Client: The target is an ESAT-6-like protein from Paenibacillus.

Target sequence: MANKLVFNPEQARSVAKSIKNKASNADTLINQLKTEIHSVSGWWEGQSQTAFVQQFDDLLPSFKKLVECVNTISANLDEIARVKQEADQQLASKLRSR

Starting binder: SRILRLVAQILQLFADIAEDLANEAKNNKELSSITSKLQSIISEAQEVAEKTGDPRKYKKLNDEMLIENEKIKGKL

Backbone model:
Amino acid sequence: MANKLVFNPEQARSVAKSIKNKASNADTLINQLKTEIHSVSGWWEGQSQTAFVQQFDDLLPSFKKLVECVNTISANLDEIARVKQEADQQLASKLRSR
Amino acid sequence: SRILRLVAQILQLFADIAEDLANEAKNNKELSSITSKLQSIISEAQEVAEKTGDPRKYKKLNDEMLIENEKIKGKL
């Protein structure tokens, strides 16, 4: 109900920015992983190495979806923080004007 | 190898994200259960990557994370 000291909108928005930045860094590493997998791809000899590399190639879409999930969480955190901050300011303004 | 090193770095970034979200869950009890669920999914993905390397388990965990994201949107 109340926007109390348990929820700090500015801290929540800072966390949203931080996780978005970390997700961007992860996305960069995922792209590098794709390049490394392509350079070693499954046409090399060695069945066990080929199967291992293929499993990591299958991970790429899942890692990209995790990045997308984090970006969505970041946006939702930021929006929740903004909405609660605006509601608190509006309530405070109404109480003062009484 | 370089591939394994990159996977470890990627999983470390997701672990750092889960830690940041756990910190926020302490400051926002409305998010506590959702953040704990997401942290658990990320931790299980780390364990799967270390033990099995089975990409289908990552896909399943990622789909569960998308479902939790939709629940967060529904609380707006």
């Amino acid at each position: 109900m109340a926007n109390k000291l348990v929820f700090n909108p500015e801290q929540a928005r800072s966390v949203a920015k931080s996780i978005k930045n970390k997700a961007s860094n992860a996305d960069t590493l995922i792209n590098q992983l794709k390049t490394e997998i392509h350079s070693v791809s499954g046409w090399w000899e060695g069945q066990s190495q080929t199967a291992f590399v293929q499993q990591f190639d299958d991970l790429l879409p899942s890692f990209k979806k995790l990045v997308e999930c984090v970006n969505t969480i970041s946006a939702n955190l930021d929006e929740i923080a903004r909405v609660k901050q605006e509601a608190d300011q509006q309530l405070a303004s109404k109480l003062r004007s009484r | 190898s370089r591939i394994l090193r990159l996977v470890a770095q990627i999983l470390q970034l997701f672990a750092d994200i889960a830690e940041d979200l756990a910190n926020e869950a302490k400051n926002n009890k409305e998010l506590s259960s959702i953040t704990s669920k997401l942290q658990s999914i990320i931790s299980e993905a780390q364990e799967v990557a270390e033990k099995t390397g089975d990409p289908r388990k990552y896909k399943k965990l990622n789909d569960e994370m998308l479902i939790e994201n939709e629940k967060i949107k529904g609380k707006l």

Consultant: All the structures and binding effects we discuss are computed, not measured.

Client: Is L6→A + I72→K in the binder deleterious to binding?

Consultant: Yes, it is predicted to be deleterious, so the start remains our working design. Binder L6, in helix 1, lies against target Q32, L33 and E36, and binder I72, in helix 3, meets target N76. The mutant cannot be placed reliably. Alanine may leave a gap, or lysine may fit poorly.

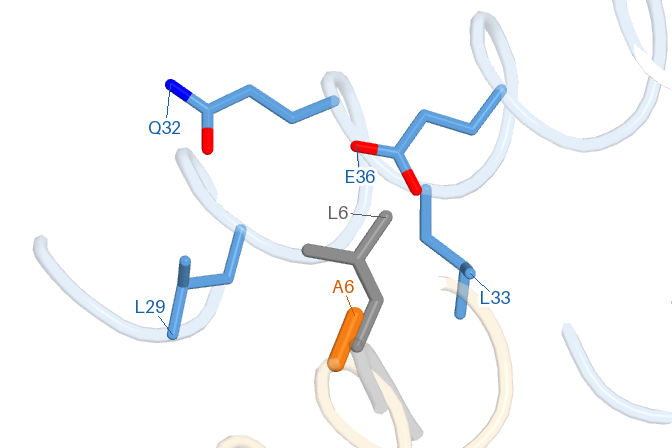
L6→A beside target L29, Q32, L33 and E36, with the old side chain gray, the new one orange and target residues blue. Dashes in these pictures mark polar contacts in a single prediction; the discussion ignores those that don't recur across predictions.

Client: Does V7→I + N27→E + L66→V hurt binding?

Consultant: No, predicted binding is essentially unchanged, and the working design stays. The larger I7 keeps target L33 and F56 and adds L59, while the shorter V66 loses target C69. Binder loop position 27 only grazes the target either way. The gain and loss may cancel.

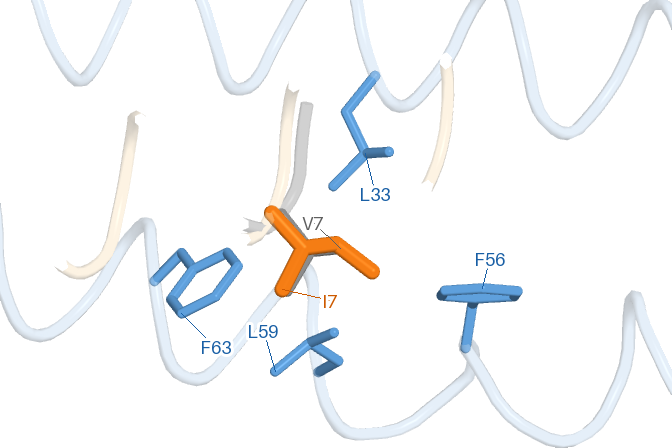
V7→I with target L33, F56, L59 and F63.

Client: How does I10→G + D54→L look for binding?

Consultant: Very poor; predicted binding deteriorates sharply, and the pair is dropped. Binder I10 nestles among target L29, I30, L33 and F63, whereas binder D54 has no lasting contact. No dependable pose emerges, but glycine would empty that hydrophobic patch and could loosen helix 1.

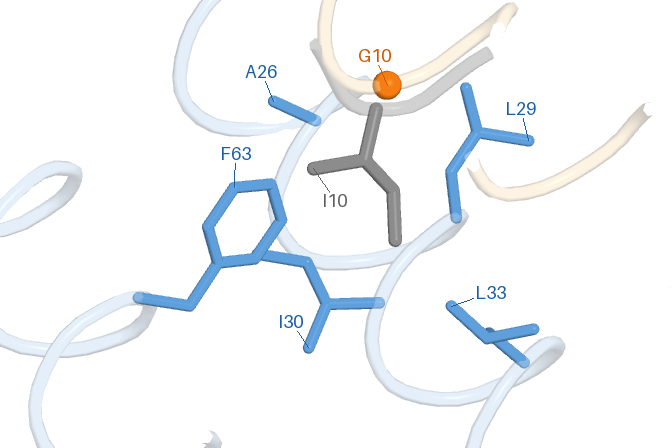
I10→G with target A26, L29, I30, L33 and F63.

Client: Is the I10→M + N69→Q mutant a stronger binder than the working design?

Consultant: No, it is predicted to be weaker, so we leave it. Binder N69 hydrogen-bonds to the backbone of target C69 and touches target T72 and I73. The new contacts are uncertain. Glutamine may be too long for that bond, or flexible methionine may fill I10's place less snugly.

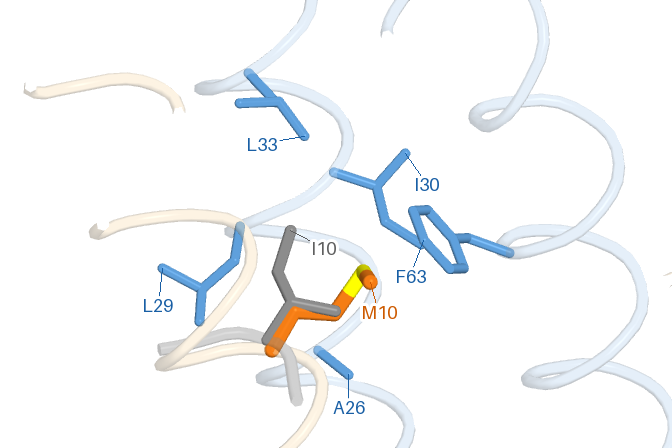
I10→M among target L29, I30, L33 and F63.

Client: Is E24→L + L31→D deleterious to binding?

Consultant: No, it is predicted to be advantageous, and this becomes the working design. L24 keeps the glutamate's contacts with target A12, V15 and L77 and adds Q11; leucine plausibly suits that mostly nonpolar surface better. Binder L31 only brushes target L77, whereas D31 meets target F7 and forms a salt bridge with target K84. The pose also shifts, with binder N28 hydrogen-bonding to the target backbone at F7 and N8, so the credit cannot be divided.

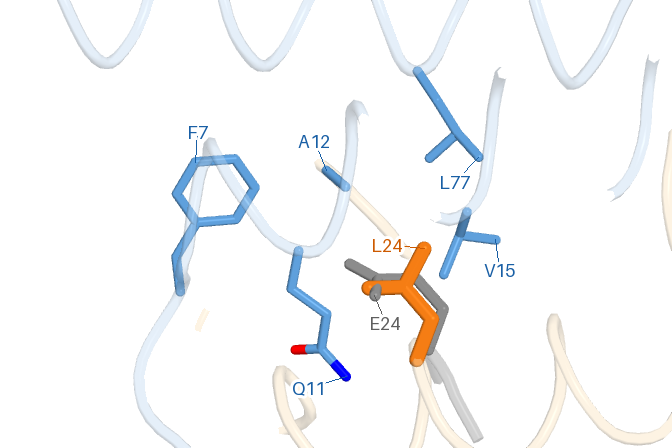
E24→L with target F7, Q11, A12, V15 and L77.

Client: Does N27→E + K37→Q + A45→R hurt binding?

Consultant: No, computed binding hardly changes, and the working design stands. E27 settles against target Q11, binder position 37 trades target I80 for I73, and R45 gives up target C69 to skim target L66. Binder N28 also loses its bond to target F7, without evident net cost.

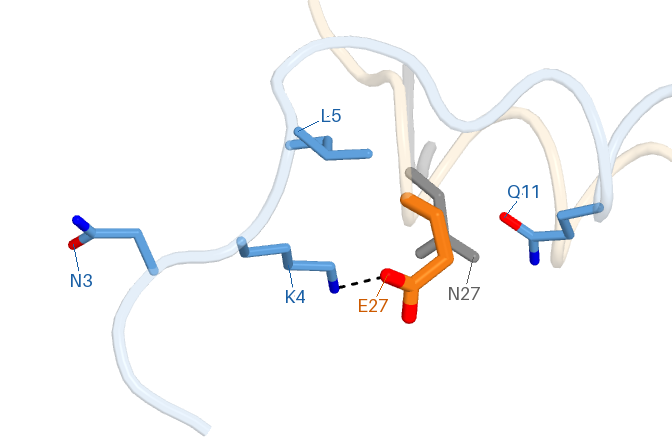
N27→E near target N3, K4, L5 and Q11.

Client: How does Q9→I + N69→F look for binding?

Consultant: Very promising: predicted binding improves greatly, and both mutations are carried forward. I9 rests on target L29, which the glutamine scarcely reaches. Binder N69, by now beside target W43, gives way to an aromatic ring against target L66 and V70. The pose shifts again, bringing binder L4 and V7 onto target F56 and breaking the salt bridge to target K84. Broader hydrophobic packing probably outweighs that loss.

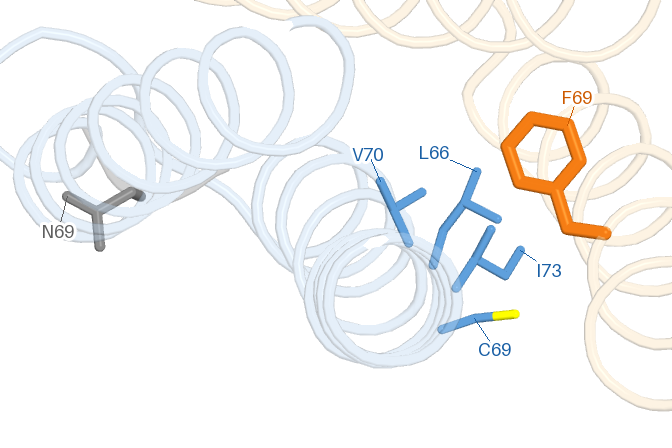
N69→F with target L66, C69, V70 and I73, the old binder laid onto the new pose.

Client: Is the R56→Q + K59→H mutant a stronger binder than the working design?

Consultant: No, it is predicted to be far weaker and is discarded. Binder R56 leans on target Q55, and binder K59 lightly touches target D58, L59 and S62. Neither replacement holds a contact, and the binder moves, taking its I3, L4 and V7 off target F56. The long, positive side chains may help position it near the acidic target D58.

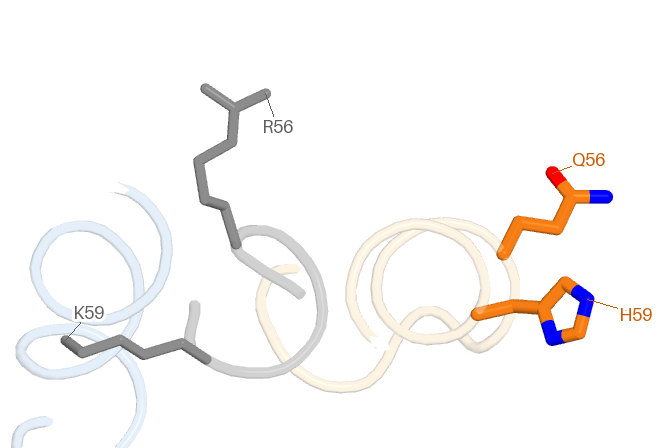
R56→Q + K59→H, with the old binder laid onto the new pose.

Client: Is L13→M + D54→E deleterious to binding?

Consultant: Yes, severely so in the prediction, and neither is kept. Binder L13 fits against target K22, N25 and A26, while binder D54 has no stable partner. Leucine's branched shape may matter, but without a trustworthy pose, the contacts do not explain so large a loss from such mild mutations.

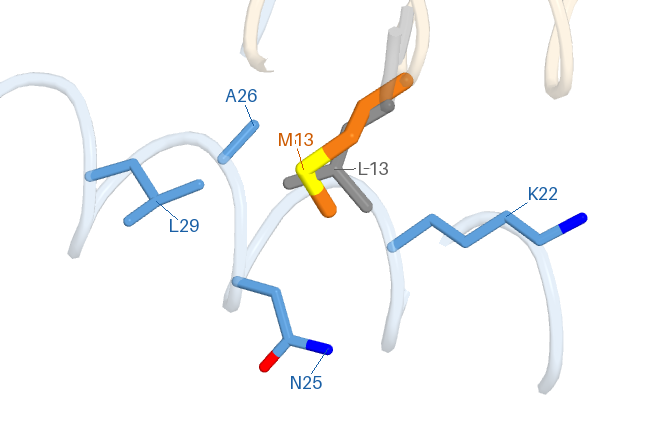
L13→M with target K22, N25, A26 and L29.

Client: Does D31→L + Y58→I + N62→A hurt binding?

Consultant: No, it is predicted to help, and this becomes the working design. Binder D31 has no firm contact by this stage, while the restored leucine reaches target L5. I58 keeps the tyrosine's contact with target L59. A62 stays against target F63 but gives up the asparagine's hydrogen bonds to target S62, which now bonds to binder K59. Compact nonpolar residues may seat helix 3 better, though no mutation is tested alone.

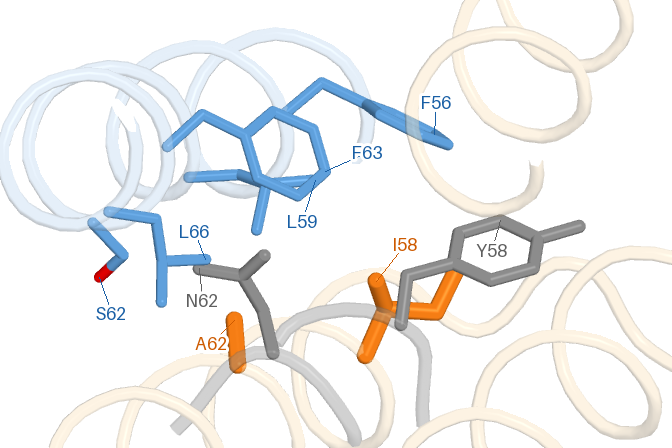
Y58→I + N62→A with target F56, L59, S62, F63 and L66.

Client: How does R2→M + D20→E look for binding?

Consultant: Unremarkable, with predicted binding unchanged, so neither is adopted. M2 still touches target E36 but loses the arginine's salt bridge, which seems dispensable. Like the aspartate, E20 hydrogen-bonds to target S18, touches target I19 and pairs with target K22.

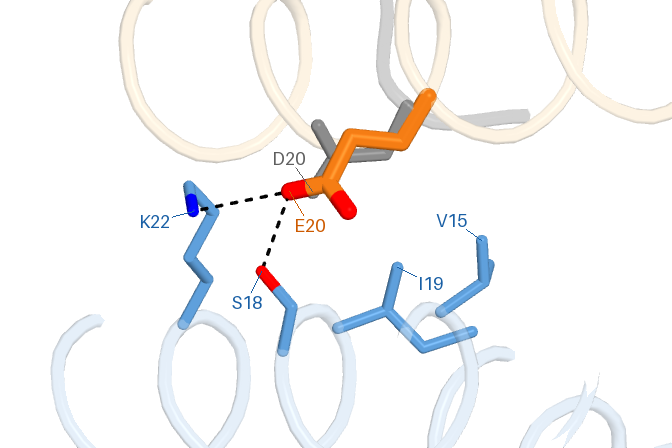
D20→E with target V15, S18, I19 and K22.

Client: Is the L4→S + L31→I + S43→K mutant a stronger binder than the working design?

Consultant: No, it is modelled as equivalent and is not kept. S4 loses target F56, I31 meets target L5 just as leucine does, and binder position 43 stays off the interface. Closer packing of binder L21 on target I19 and I73 may offset the loss.

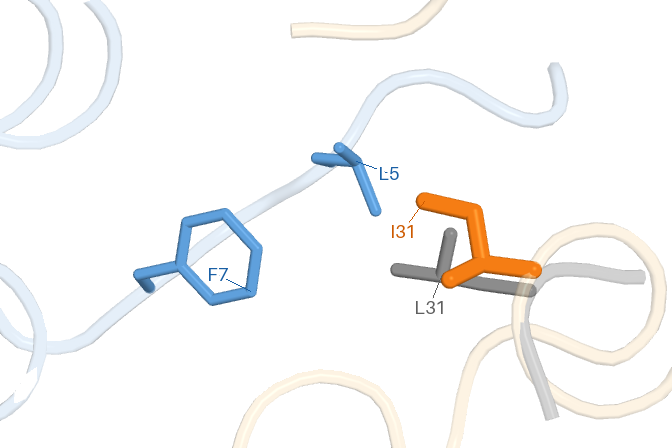
L31→I beside target L5 and F7.

Client: Is N27→D + E47→D + R56→K deleterious to binding?

Consultant: No, it is predicted to be neutral, and the working design stays. Binder positions 27 and 47 have no persistent contact before or after. K56 preserves both the positive charge and the contact with target Q55, which may be why it is tolerated.

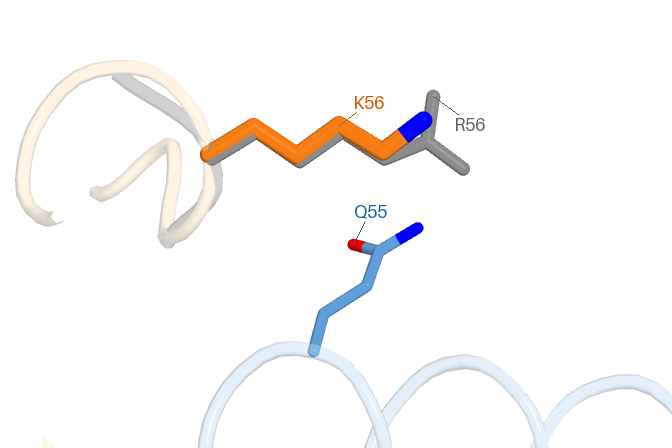
R56→K beside target Q55.

Client: Does I17→D + G53→M + K59→V hurt binding?

Consultant: Yes, it badly hurts predicted binding, and we drop it. Binder I17 sits among target I19, K22, A23 and V70, where burying a carboxylate should be costly. But valine also cannot make binder K59's hydrogen bond to target S62, and methionine could distort the binder loop near target F52 and F56. With the mutant's pose unresolved, any of these may contribute.

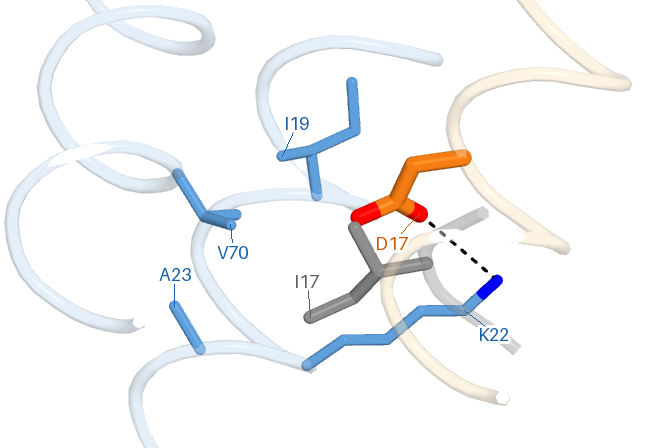
I17→D with target I19, K22, A23 and V70.

Client: How does R2→V + L24→G look for binding?

Consultant: Unremarkable; expected binding is about the same, and the working design stands. V2 touches target E36 without a salt bridge. G24 gives up leucine's packing on target F7, Q11, V15 and L77, only grazing target V6 and F7. The contacts do not explain why that costs so little.

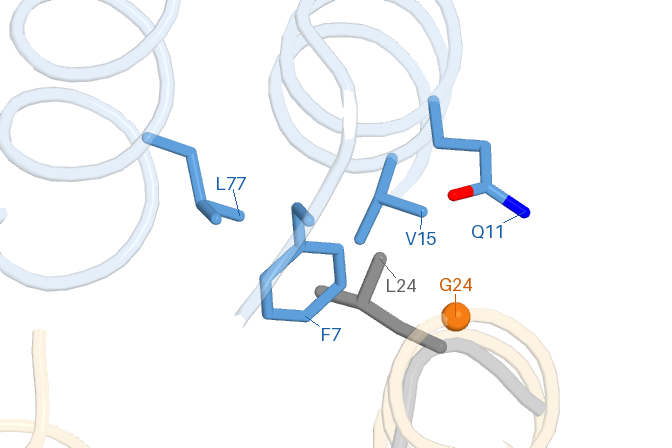
L24→G with target F7, Q11, V15 and L77.

Client: Is the L4→V + L21→I mutant a stronger binder than the working design?

Consultant: No, the two are predicted to be equivalent, so nothing changes. The shorter V4 only just reaches target F56, while I21 firms up leucine's faint contacts with target I19 and I73. These small shifts may balance.

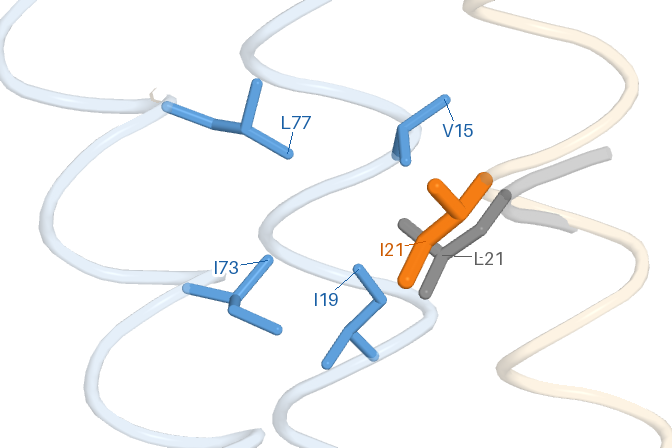
L21→I with target V15, I19, I73 and L77.

Client: Is I3→T + L66→I deleterious to binding?

Consultant: No, it is computed to be neutral and is not adopted. T3 keeps target F56 but loses target L33, E36 and I37. I66 retains target K65 and L66 and adds S62. Binder E70 also gains a salt bridge with target K65, possibly compensating.

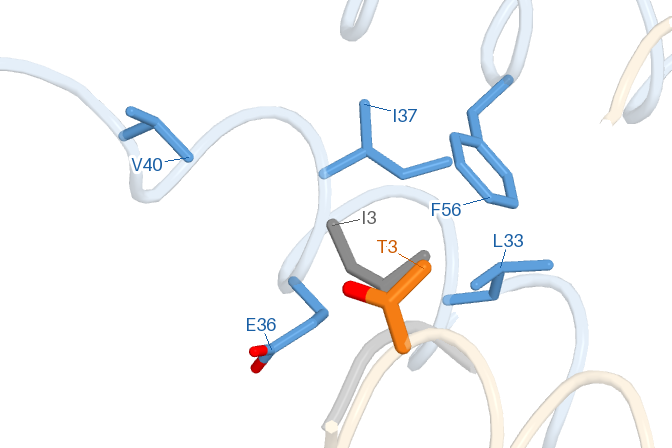
I3→T with target L33, E36, I37, V40 and F56.

Client: Does I3→P + I9→E hurt binding?

Consultant: No, predicted binding is essentially unchanged, and the working design stays. P3 holds only target F56, and E9 makes just glancing contact with target L29. Proline is often tolerated in a helix's first turn, and neither isoleucine appears essential.

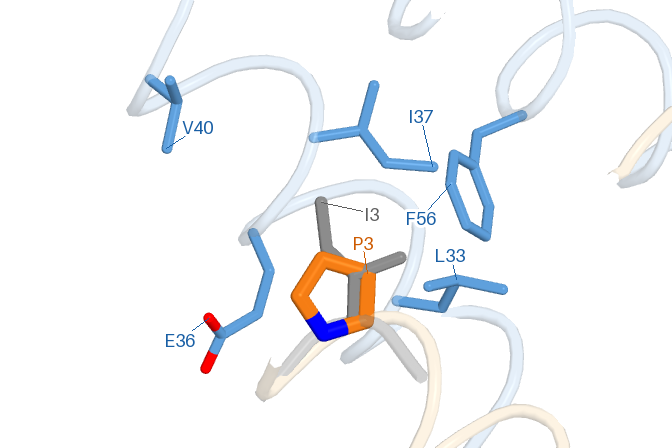
I3→P beside target L33, E36, I37, V40 and F56.

Client: Which design comes out best overall?

Consultant: The one carrying Q9→I + E24→L + Y58→I + N62→A + N69→F, with position 31 back at its original leucine. It is predicted to bind far better than the start, and its interface is modelled with confidence.

Its sequence: SRILRLVAIILQLFADIAEDLANLAKNNKELSSITSKLQSIISEAQEVAEKTGDPRKIKKLADEMLIEFEKIKGKL

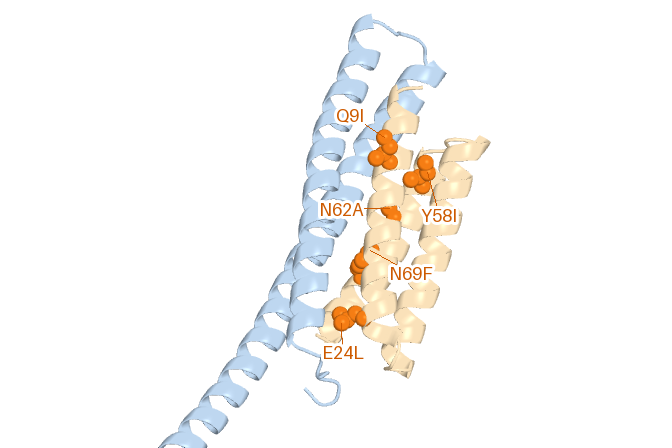
The whole final complex, with the target pale blue, the binder pale orange and side chains that differ from the start as orange spheres.

Client: So what does this target want from a binder?

Consultant: The predictions favor two helices laid along its hydrophobic face. On binder helix 1, they favor branched nonpolar residues: I10 against target L29, I30 and F63, L13 against target K22, N25 and A26, and I17 against target I19, A23 and V70. Either acidic residue at binder position 20 can pair with target K22.

On helix 3, they favor F69 against target L66 and V70, and compact I58 and A62 against target L59 and F63. Since I9 proves replaceable, F69 is the likelier source of the largest predicted gain, though it is never isolated. Positive residues are favored at binder positions 56 and 59, near target Q55, D58 and S62. Binder positions 2, 3, 4, 9, 24 and 27 are more forgiving.

The predictions argue against glycine or methionine at binder position 10, methionine at 13, aspartate at 17, removing both positive charges at 56 and 59, and pairing alanine at 6 with lysine at 72. Each warning comes from combined mutations, so the blame on any single one is an inference.